Interviewer: The target is bacterial 6-carboxy-5,6,7,8-tetrahydropterin synthase.

Target sequence: MYSLKVVSYFSAAHRLRDYHGKCEVLHGHNWKVEVEIKAKEVGKNGMVMDFKVLKSLLRECLERLDHGYLNEIPPFDKENPTSELIARYIFKTLKDKVSSKASLGKVSVWESETTCASYWEND

Starting minibinder: GFRIEPNMTAEEAAEAVREYIREHKEDGRLAIAVLRAYGKILARETGDESIEEFVEEEIEELQ

Folding the sequences together gives this model.
Amino acid sequence: MYSLKVVSYFSAAHRLRDYHGKCEVLHGHNWKVEVEIKAKEVGKNGMVMDFKVLKSLLRECLERLDHGYLNEIPPFDKENPTSELIARYIFKTLKDKVSSKASLGKVSVWESETTCASYWEND
Amino acid sequence: GFRIEPNMTAEEAAEAVREYIREHKEDGRLAIAVLRAYGKILARETGDESIEEFVEEEIEELQ
Repeated sequence: MYSLKVVSYFSAAHRLRDYHGKCEVLHGHNWKVEVEIKAKEVGKNGMVMDFKVLKSLLRECLERLDHGYLNEIPPFDKENPTSELIARYIFKTLKDKVSSKASLGKVSVWESETTCASYWEND
Repeated sequence: GFRIEPNMTAEEAAEAVREYIREHKEDGRLAIAVLRAYGKILARETGDESIEEFVEEEIEELQ
């Protein structure tokens, strides 16, 4: 098995709702996003996928979140924009854009230097 | 991370962000994102769309 990982960042604001629907205080974060892909084989050139292509796909996904108020960006107009659900959103967005020879492994989002949430699916 | 207390005016929030950026220059992007979001929240809650215009002018001065 081979894996590739790329990293990108976005800055955004969000509020989390409690179970009564009341919003917590407005917060801003610089999220660090790690995306892993997996493959059983490399291509003829010895590569699973071009890092530039993978990083570009991630950047396109994050542009929708960057500099925004997440609570107004679907699906976070209906779901709390937690780090867990941000990771899931990124995974679901990228899942079908990876090469047919590789699969999306795990998406990890770091809300701070010491706190991380991840999402992945079984193959 | 940076946060804005509830019940601040747009002017108070802009000053808080300006002060934060002076002390945490590398965190300017997240602070600006918070101010922009707060302006949208206040405009929606008060019905005063001029708040968003004020906030965007303040953001231009911070950059």

All structures and binding effects here are computed, not measured.

The first mutant puts isoleucine in place of the binder's Ala33, which rests against target Ala12 from helix 2. Tell me if that compromises binding.

Designer: It doesn't; predicted binding is far stronger. Isoleucine keeps target Ala12 and adds Ser11 and His67, probably filling space that alanine leaves empty. This becomes the reference, the design that further edits build on.

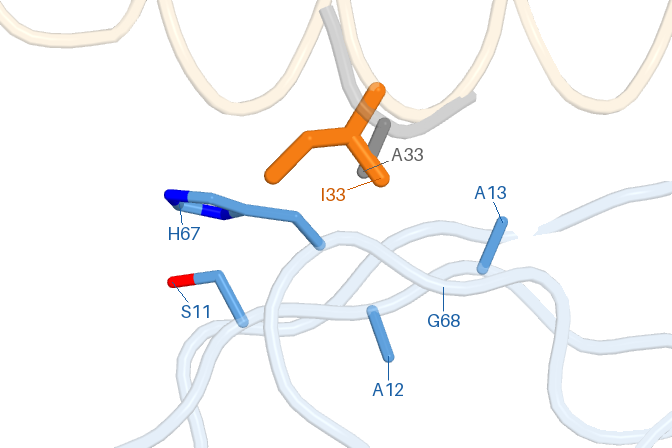
Isoleucine (orange) in place of Ala33 (gray), with target Ser11, Ala12 and His67 in blue. The close-ups each come from a single predicted structure, whose polar contacts are dashed; the text goes by what most predictions agree on, which may be fewer bonds.

Interviewer: Lys40, on the same helix, forms a salt bridge with target Glu72. Does arginine in its place improve binding?

Designer: No, predicted binding is about level, so lysine stays. Arginine keeps the bridge and also leans against Glu72, suggesting either positive side chain serves.

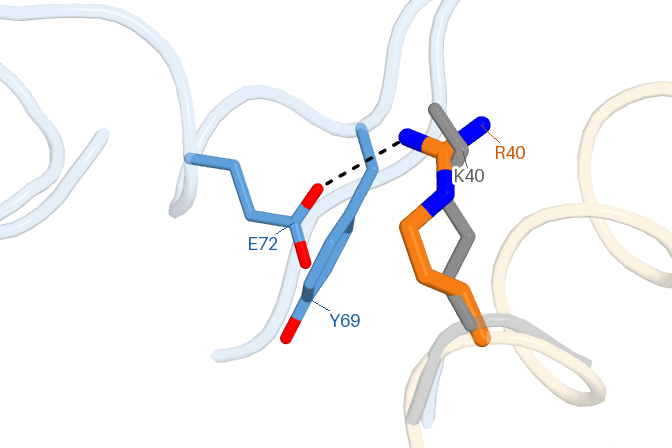
Arginine in place of Lys40, with target Tyr69 and Glu72.

Interviewer: Take phenylalanine in place of Ile4, serine in place of Glu5 and arginine in place of Ile33. On the binder's strand, Ile4 pairs backbones with target Leu26 and Glu5 grazes Val25; Ile33 meets target Ser11, Ala12 and His67. Might this mutant bind more poorly?

Designer: Yes, far poorer binding is expected. No reliable bound arrangement emerges, so new contacts are unknown. Burying arginine's charge where isoleucine fits could be costly, but no edit is isolated.

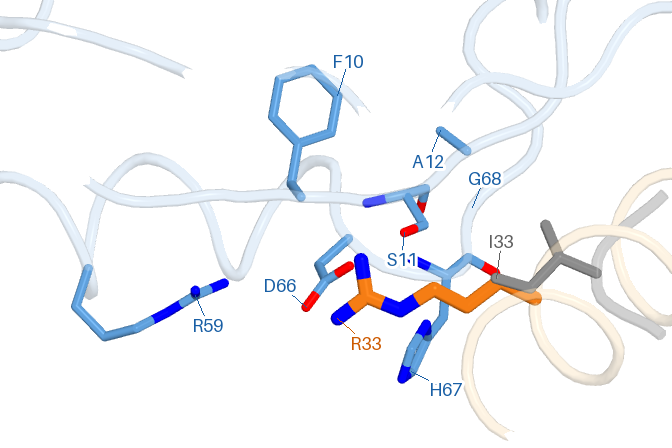
Arginine in place of Ile33, overlaid on the reference pose, with target Ser11, Ala12 and His67.

Interviewer: Phe2 pairs backbones with target Gly28, Lys40 bridges to Glu72, and Ile41 touches target Arg15, Leu26 and Tyr69. What verdict would you give alanine in place of Phe2, with tyrosine in place of both Lys40 and Ile41?

Designer: Unfavourable; predicted binding goes down. Ala2 loses the backbone bond and Tyr40 the salt bridge. Tyr41 hydrogen-bonds to target Arg15, but it and binder Tyr38 both leave target Leu26. Those losses plausibly outweigh the new bond.

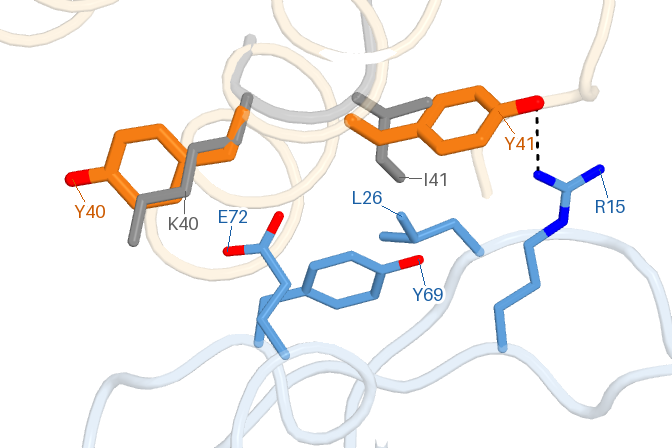
Tyrosines in place of Lys40 and Ile41, with target Arg15, Leu26, Tyr69 and Glu72.

Interviewer: Consider valine in place of Ile4, arginine in place of Glu5, and leucine in place of both Pro6 and Ala37. Ile4 bonds to target Leu26, Glu5 and Pro6 skim target Val25, and Ala37 meets target Leu26 and Tyr69. If built, would this beat the reference?

Designer: Most likely, yes, and it becomes the reference. Val4 keeps the backbone bond, Arg5 reaches target Cys23, and Leu37 covers target His67, Gly68 and Tyr69. Leu6 lies against target Arg15 and Glu24 through Leu26, pairing backbones with Glu24. Replacing proline frees a backbone NH and may extend the pairing, though the edits share the credit. Meanwhile, Ile33 leaves target Ser11 and Ala12, and Ile41 leaves Arg15.

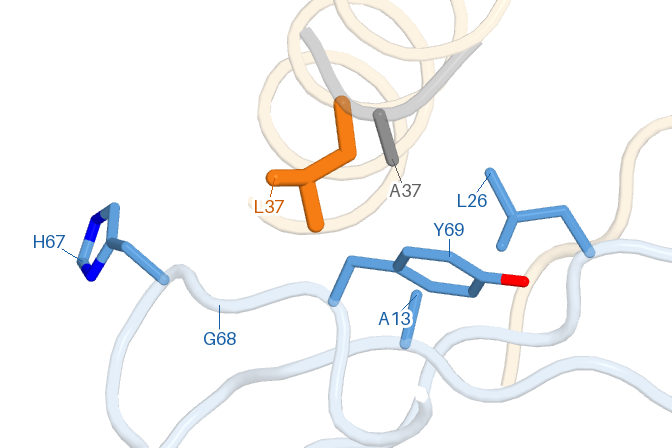
Leucine in place of Ala37, with target Leu26, His67, Gly68 and Tyr69.

Interviewer: Tell me if methionine in place of Leu6, the loop residue bonded to target Glu24, compromises binding.

Designer: Yes, severely in the prediction, which finds no dependable placement. Branched leucine may fit this design better than flexible methionine, but the contacts don't explain so large a drop.

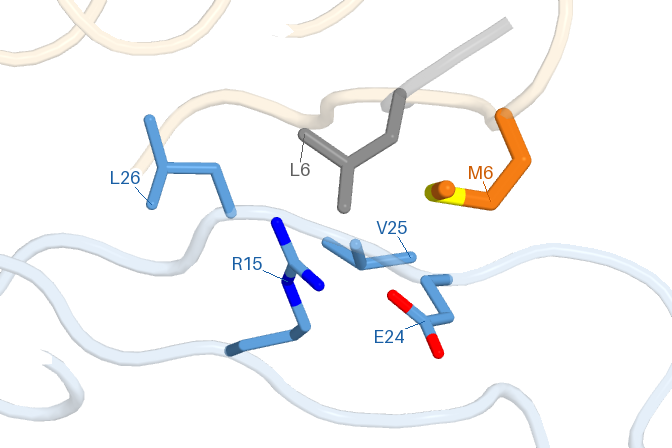
Methionine in place of Leu6, overlaid on the reference pose, with target Arg15, Glu24, Val25 and Leu26.

Interviewer: Arg29, early in helix 2, hydrogen-bonds to target Ser11. Is methionine in its place an improvement?

Designer: No, a large predicted regression, with the binder's position uncertain. Methionine cannot replace that hydrogen bond, which may matter in this particular design.

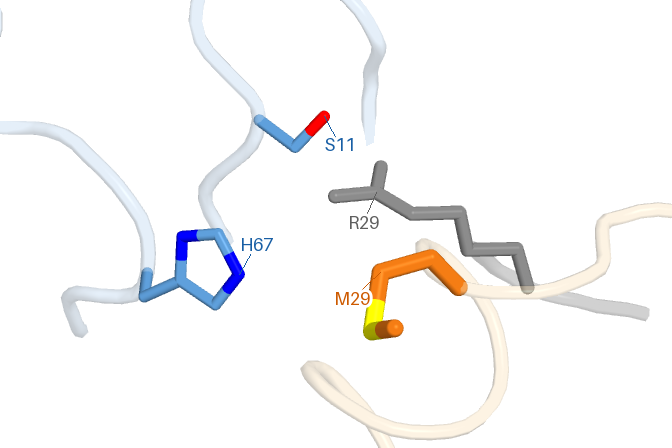
Methionine in place of Arg29, with target Ser11 and His67.

Interviewer: Now serine in place of Arg3, leucine in place of Val4 and arginine in place of Glu45. Arg3 lies against target Val25 and His27, Val4 bonds to target Leu26, and Glu45 bridges to target Arg15. Might binding be poorer?

Designer: No, it is expected to improve, and these edits carry forward. Ser3 still touches Val25 and Leu4 keeps the backbone bond. Arg45 bridges to target Glu24, despite the like charge of Arg15 nearby. Binder Asn7 also meets Glu24, and binder Asp27 hydrogen-bonds to target Asn30. These gains may offset Phe2 losing its bond to target Gly28 and Leu6 losing some packing.

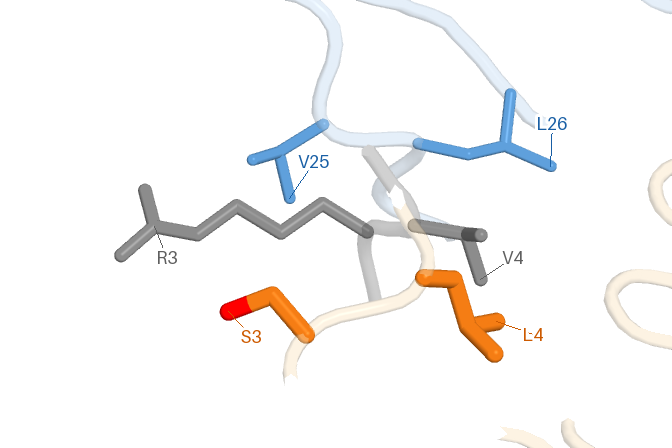
Serine in place of Arg3 and leucine in place of Val4, with the old binder overlaid on the new pose beside target Val25 and Leu26.

Interviewer: Arg44 forms a salt bridge with target Glu72. What is your verdict on lysine in its place?

Designer: Neutral; predicted binding is flat, and arginine stays. Lysine makes no lasting contact, so that bridge appears dispensable.

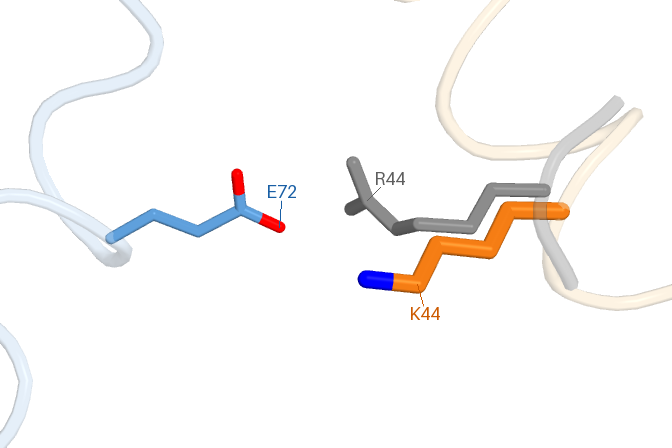
Lysine in place of Arg44, with target Glu72.

Interviewer: Take methionine in place of both Leu6 and Arg29, tryptophan in place of Tyr38 and alanine in place of Val55. The first three touch target Glu24, Ser11 and Leu26, respectively; Val55, in helix 3, has no steady target partner. If built, would this beat the reference?

Designer: Most likely, yes; it is the new reference. Met6 keeps the Glu24 contacts, Trp38 only brushes Leu26, and Met29 and Ala55 hold nothing on the target. Along the binder's strand, Phe2 regains its bond to target Gly28, Ser3 hydrogen-bonds to His27 and Arg5 meets Cys23, so better strand seating may be the reason. Each methionine alone was very damaging in an earlier reference, so their effects seem to depend on the surrounding sequence.

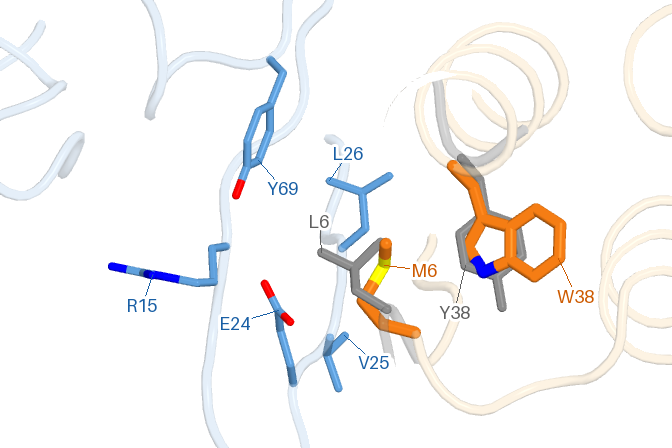
Methionine in place of Leu6 and tryptophan in place of Tyr38, with target Glu24, Val25 and Leu26.

Interviewer: Next are leucine in place of Gly1, phenylalanine in place of Leu4, isoleucine in place of Leu30 and glutamate in place of Arg45. Gly1 skims target His27 and Gly28, Leu4 bonds to Leu26, Leu30 covers target Gly28, His29 and Asn30, and Arg45 bridges to Glu24. Tell me if binding is compromised.

Designer: Yes, predicted binding falls sharply. Leu1 reaches target His29, Phe4 keeps the backbone bond and Glu45 bridges to target Arg15. However, Ile30 loses target Asn30, Ser3 its hydrogen bond and Arg5 its contact. The altered shapes may unsettle the strand.

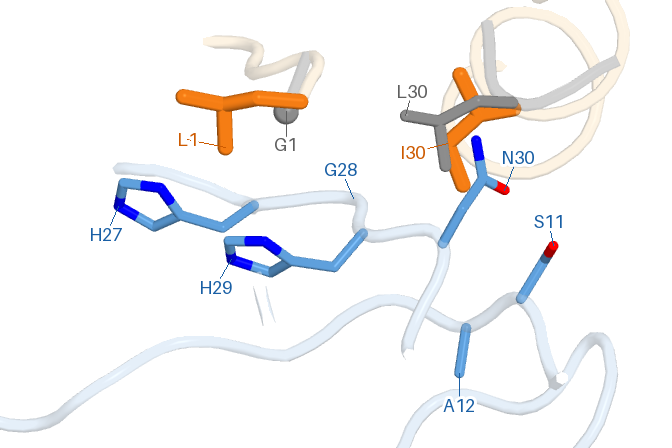
Isoleucine in place of Leu30 and leucine in place of Gly1, with target His27 through Asn30.

Interviewer: Consider valine in place of Leu4, tyrosine in place of Met6, phenylalanine in place of Leu37 and serine in place of Ile41. The first two bond to target Leu26 and Glu24; Leu37 touches target Gly68 and Tyr69, and Ile41 touches Leu26 and Tyr69. Is this an improvement?

Designer: No, a predicted regression. The backbone bonds persist, Tyr6 spreads over more target surface, and Phe37 keeps leucine's partners. But Ser41 and binder Val34 lose target Leu26, and uncovering that hydrophobic side chain may be the cost.

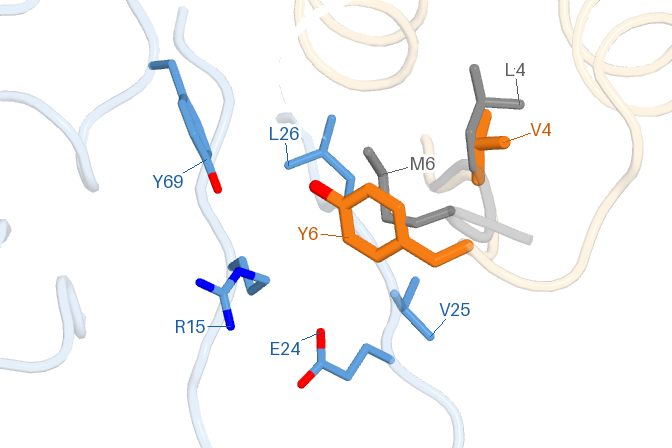
Tyrosine in place of Met6 and valine in place of Leu4, with target Arg15, Glu24 and Leu26.

Interviewer: Gly1 skims target His27, Met6 holds target Glu24, and Leu37 meets target Gly68 and Tyr69. Might tyrosine in place of Gly1, with asparagine in place of both Met6 and Leu37, weaken binding?

Designer: Yes, much weaker binding is expected. All three add hydrogen bonds to the target: Tyr1 to His27, Asn6 to Glu24 and Asn37 to the His67 backbone. These may not repay the cost of stripping water from polar groups, and binder Ser3 and Arg5 lose their hold on His27 and Cys23.

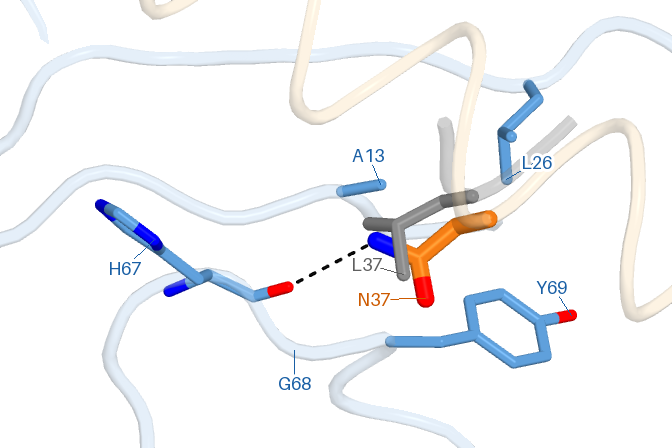
Asparagine in place of Leu37, with target His67, Gly68 and Tyr69.

Interviewer: Now serine in place of Gly1, aspartate in place of Phe2, asparagine in place of Asp27 and alanine in place of Leu30. Gly1 grazes target Gly28, Phe2 bonds to it, Asp27 bonds to target Asn30, and Leu30 spans that stretch. Your verdict?

Designer: Strongly unfavourable; predicted binding drops, with no trustworthy complex. Shrinking Leu30 and charging position 2 probably remove hydrophobic support, though their effects can't be separated from the others.

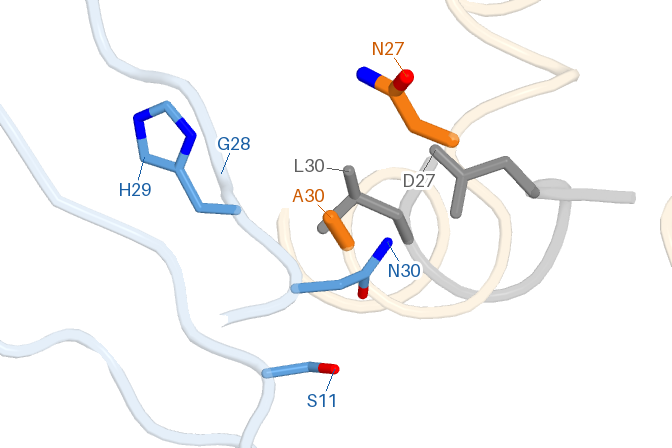
Alanine in place of Leu30 and asparagine in place of Asp27, with target Gly28, His29 and Asn30.

Interviewer: Leu37 rests on target Gly68 and Tyr69. Would a mutant with alanine in its place beat the reference?

Designer: Probably not; they are predicted to be even, so leucine stays. Ala37 keeps Tyr69, while binder Met29 gains target His67 and Ile33 regains Ser11 and Ala12. Those neighbours may compensate for the lost bulk.

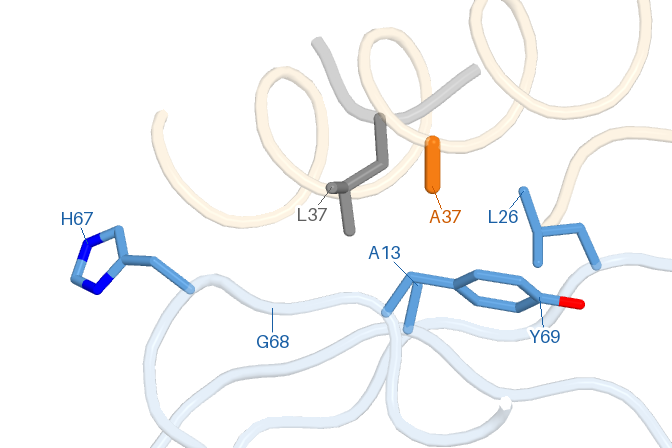
Alanine in place of Leu37, with target Leu26, Gly68 and Tyr69.

Interviewer: Take threonine in place of Phe2, histidine in place of Met6, serine in place of Ile33 and phenylalanine in place of Trp38. The old residues meet target Gly28, Glu24, His67 and, faintly, Leu26, respectively. Tell me if this compromises binding.

Designer: Yes, the predicted loss is large, and no convincing arrangement appears. Small, polar serine may undo isoleucine's space filling at position 33, but the other edits could contribute.

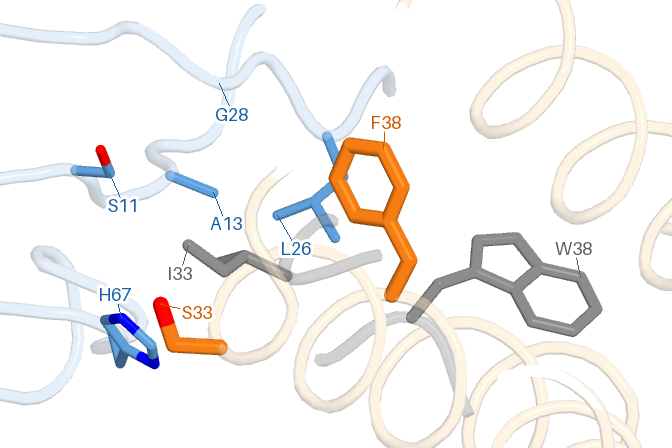
Phenylalanine in place of Trp38 and serine in place of Ile33, overlaid on the reference pose, with target Ser11, Leu26 and His67.

Interviewer: Consider alanine in place of Leu37, phenylalanine in place of Trp38, proline in place of Glu49 and tyrosine in place of Phe54. Leu37 touches target Gly68 and Tyr69, Trp38 brushes Leu26, and the helix 3 pair lack steady target contacts. Does binding improve?

Designer: No, it is predicted to be neither better nor worse, and the reference stands. Ala37 meets target Leu26 and Tyr69, Phe38 skims Leu26, and Pro49 and Tyr54 remain uninvolved. Added packing by binder Met6, Met29 and Ile33 may balance the smaller side chains.

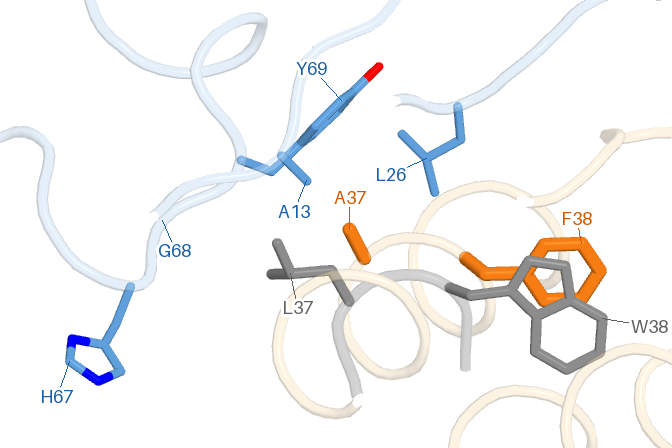
Alanine in place of Leu37 and phenylalanine in place of Trp38, with target Leu26 and Tyr69.

Interviewer: Arg45 bridges to target Glu24. Might proline in its place give poorer binding?

Designer: Yes, poorer binding is expected. Pro45 loses the bridge, although binder Met6 gains target Arg15. Proline may also distort helix 2, so charge need not be the whole explanation.

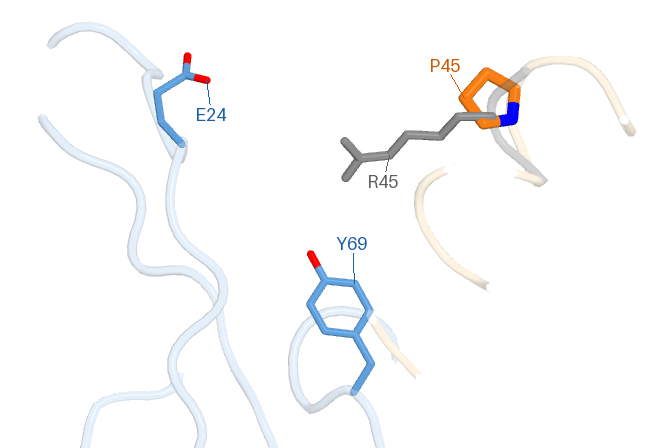
Proline in place of Arg45, with target Glu24 and Tyr69.

Interviewer: Now tyrosine in place of Gly1, lysine in place of Met6, threonine in place of Ile33 and leucine in place of Ile41. Gly1 grazes target His27, Met6 holds Glu24, Ile33 meets His67, and Ile41 covers target Leu26 and Tyr69. What is the verdict?

Designer: Very unfavourable; predicted binding falls steeply and the binder has no reliable placement. Lost hydrophobic bulk at position 33 is again a suspect, though not isolated.

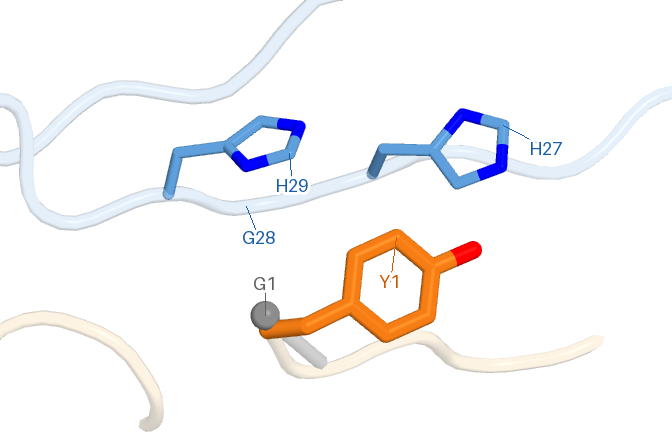
Tyrosine in place of Gly1, with target His27, Gly28 and His29.

Interviewer: Which design is best overall?

Designer: The reference that introduced Met6, Met29, Trp38 and Ala55 together. It is predicted to bind far better than the start, with a confidently modelled interface.

Its sequence: GFSLRMNMTAEEAAEAVREYIREHKEDGMLAIIVLRLWGKILARRTGDESIEEFAEEEIEELQ

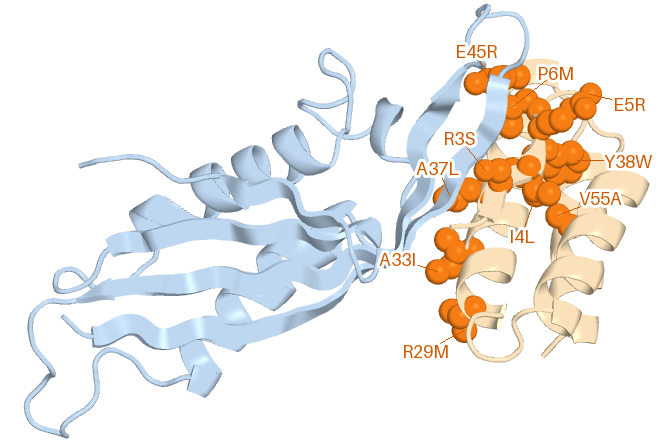
The whole final complex, with the target pale blue, the binder pale orange and side chains that differ from the start as orange spheres.

Interviewer: What does this target want from a binder?

Designer: The predictions favour backbone pairing from binder positions 2, 4 and 6 to target Gly28, Leu26 and Glu24. The better designs carry phenylalanine at 2, an aliphatic residue at 4 and, depending on context, leucine or methionine at 6.

They also favour a hydrophobic face on helix 2: Leu30 against target Gly28 through Asn30, Ile33 against target His67, Val34 on target Leu26, and Ile41 on Leu26 and Tyr69. Isoleucine at 33 is the clearest single gain, while position 37 accepts leucine or alanine. Around that face, binder Ser3, Asp27 and Arg45 supply polar partners for target His27, Asn30 and Glu24, and positions 40 and 44 take lysine or arginine.

The predictions argue against proline at 45. They also disfavour polar residues at 33 or 41, phenylalanine at 4, and replacing Gly1, Phe2 or Leu30, although that evidence comes only from combined edits. Extra hydrogen bonds appear to be a poor trade for hydrophobic packing and a well-seated strand.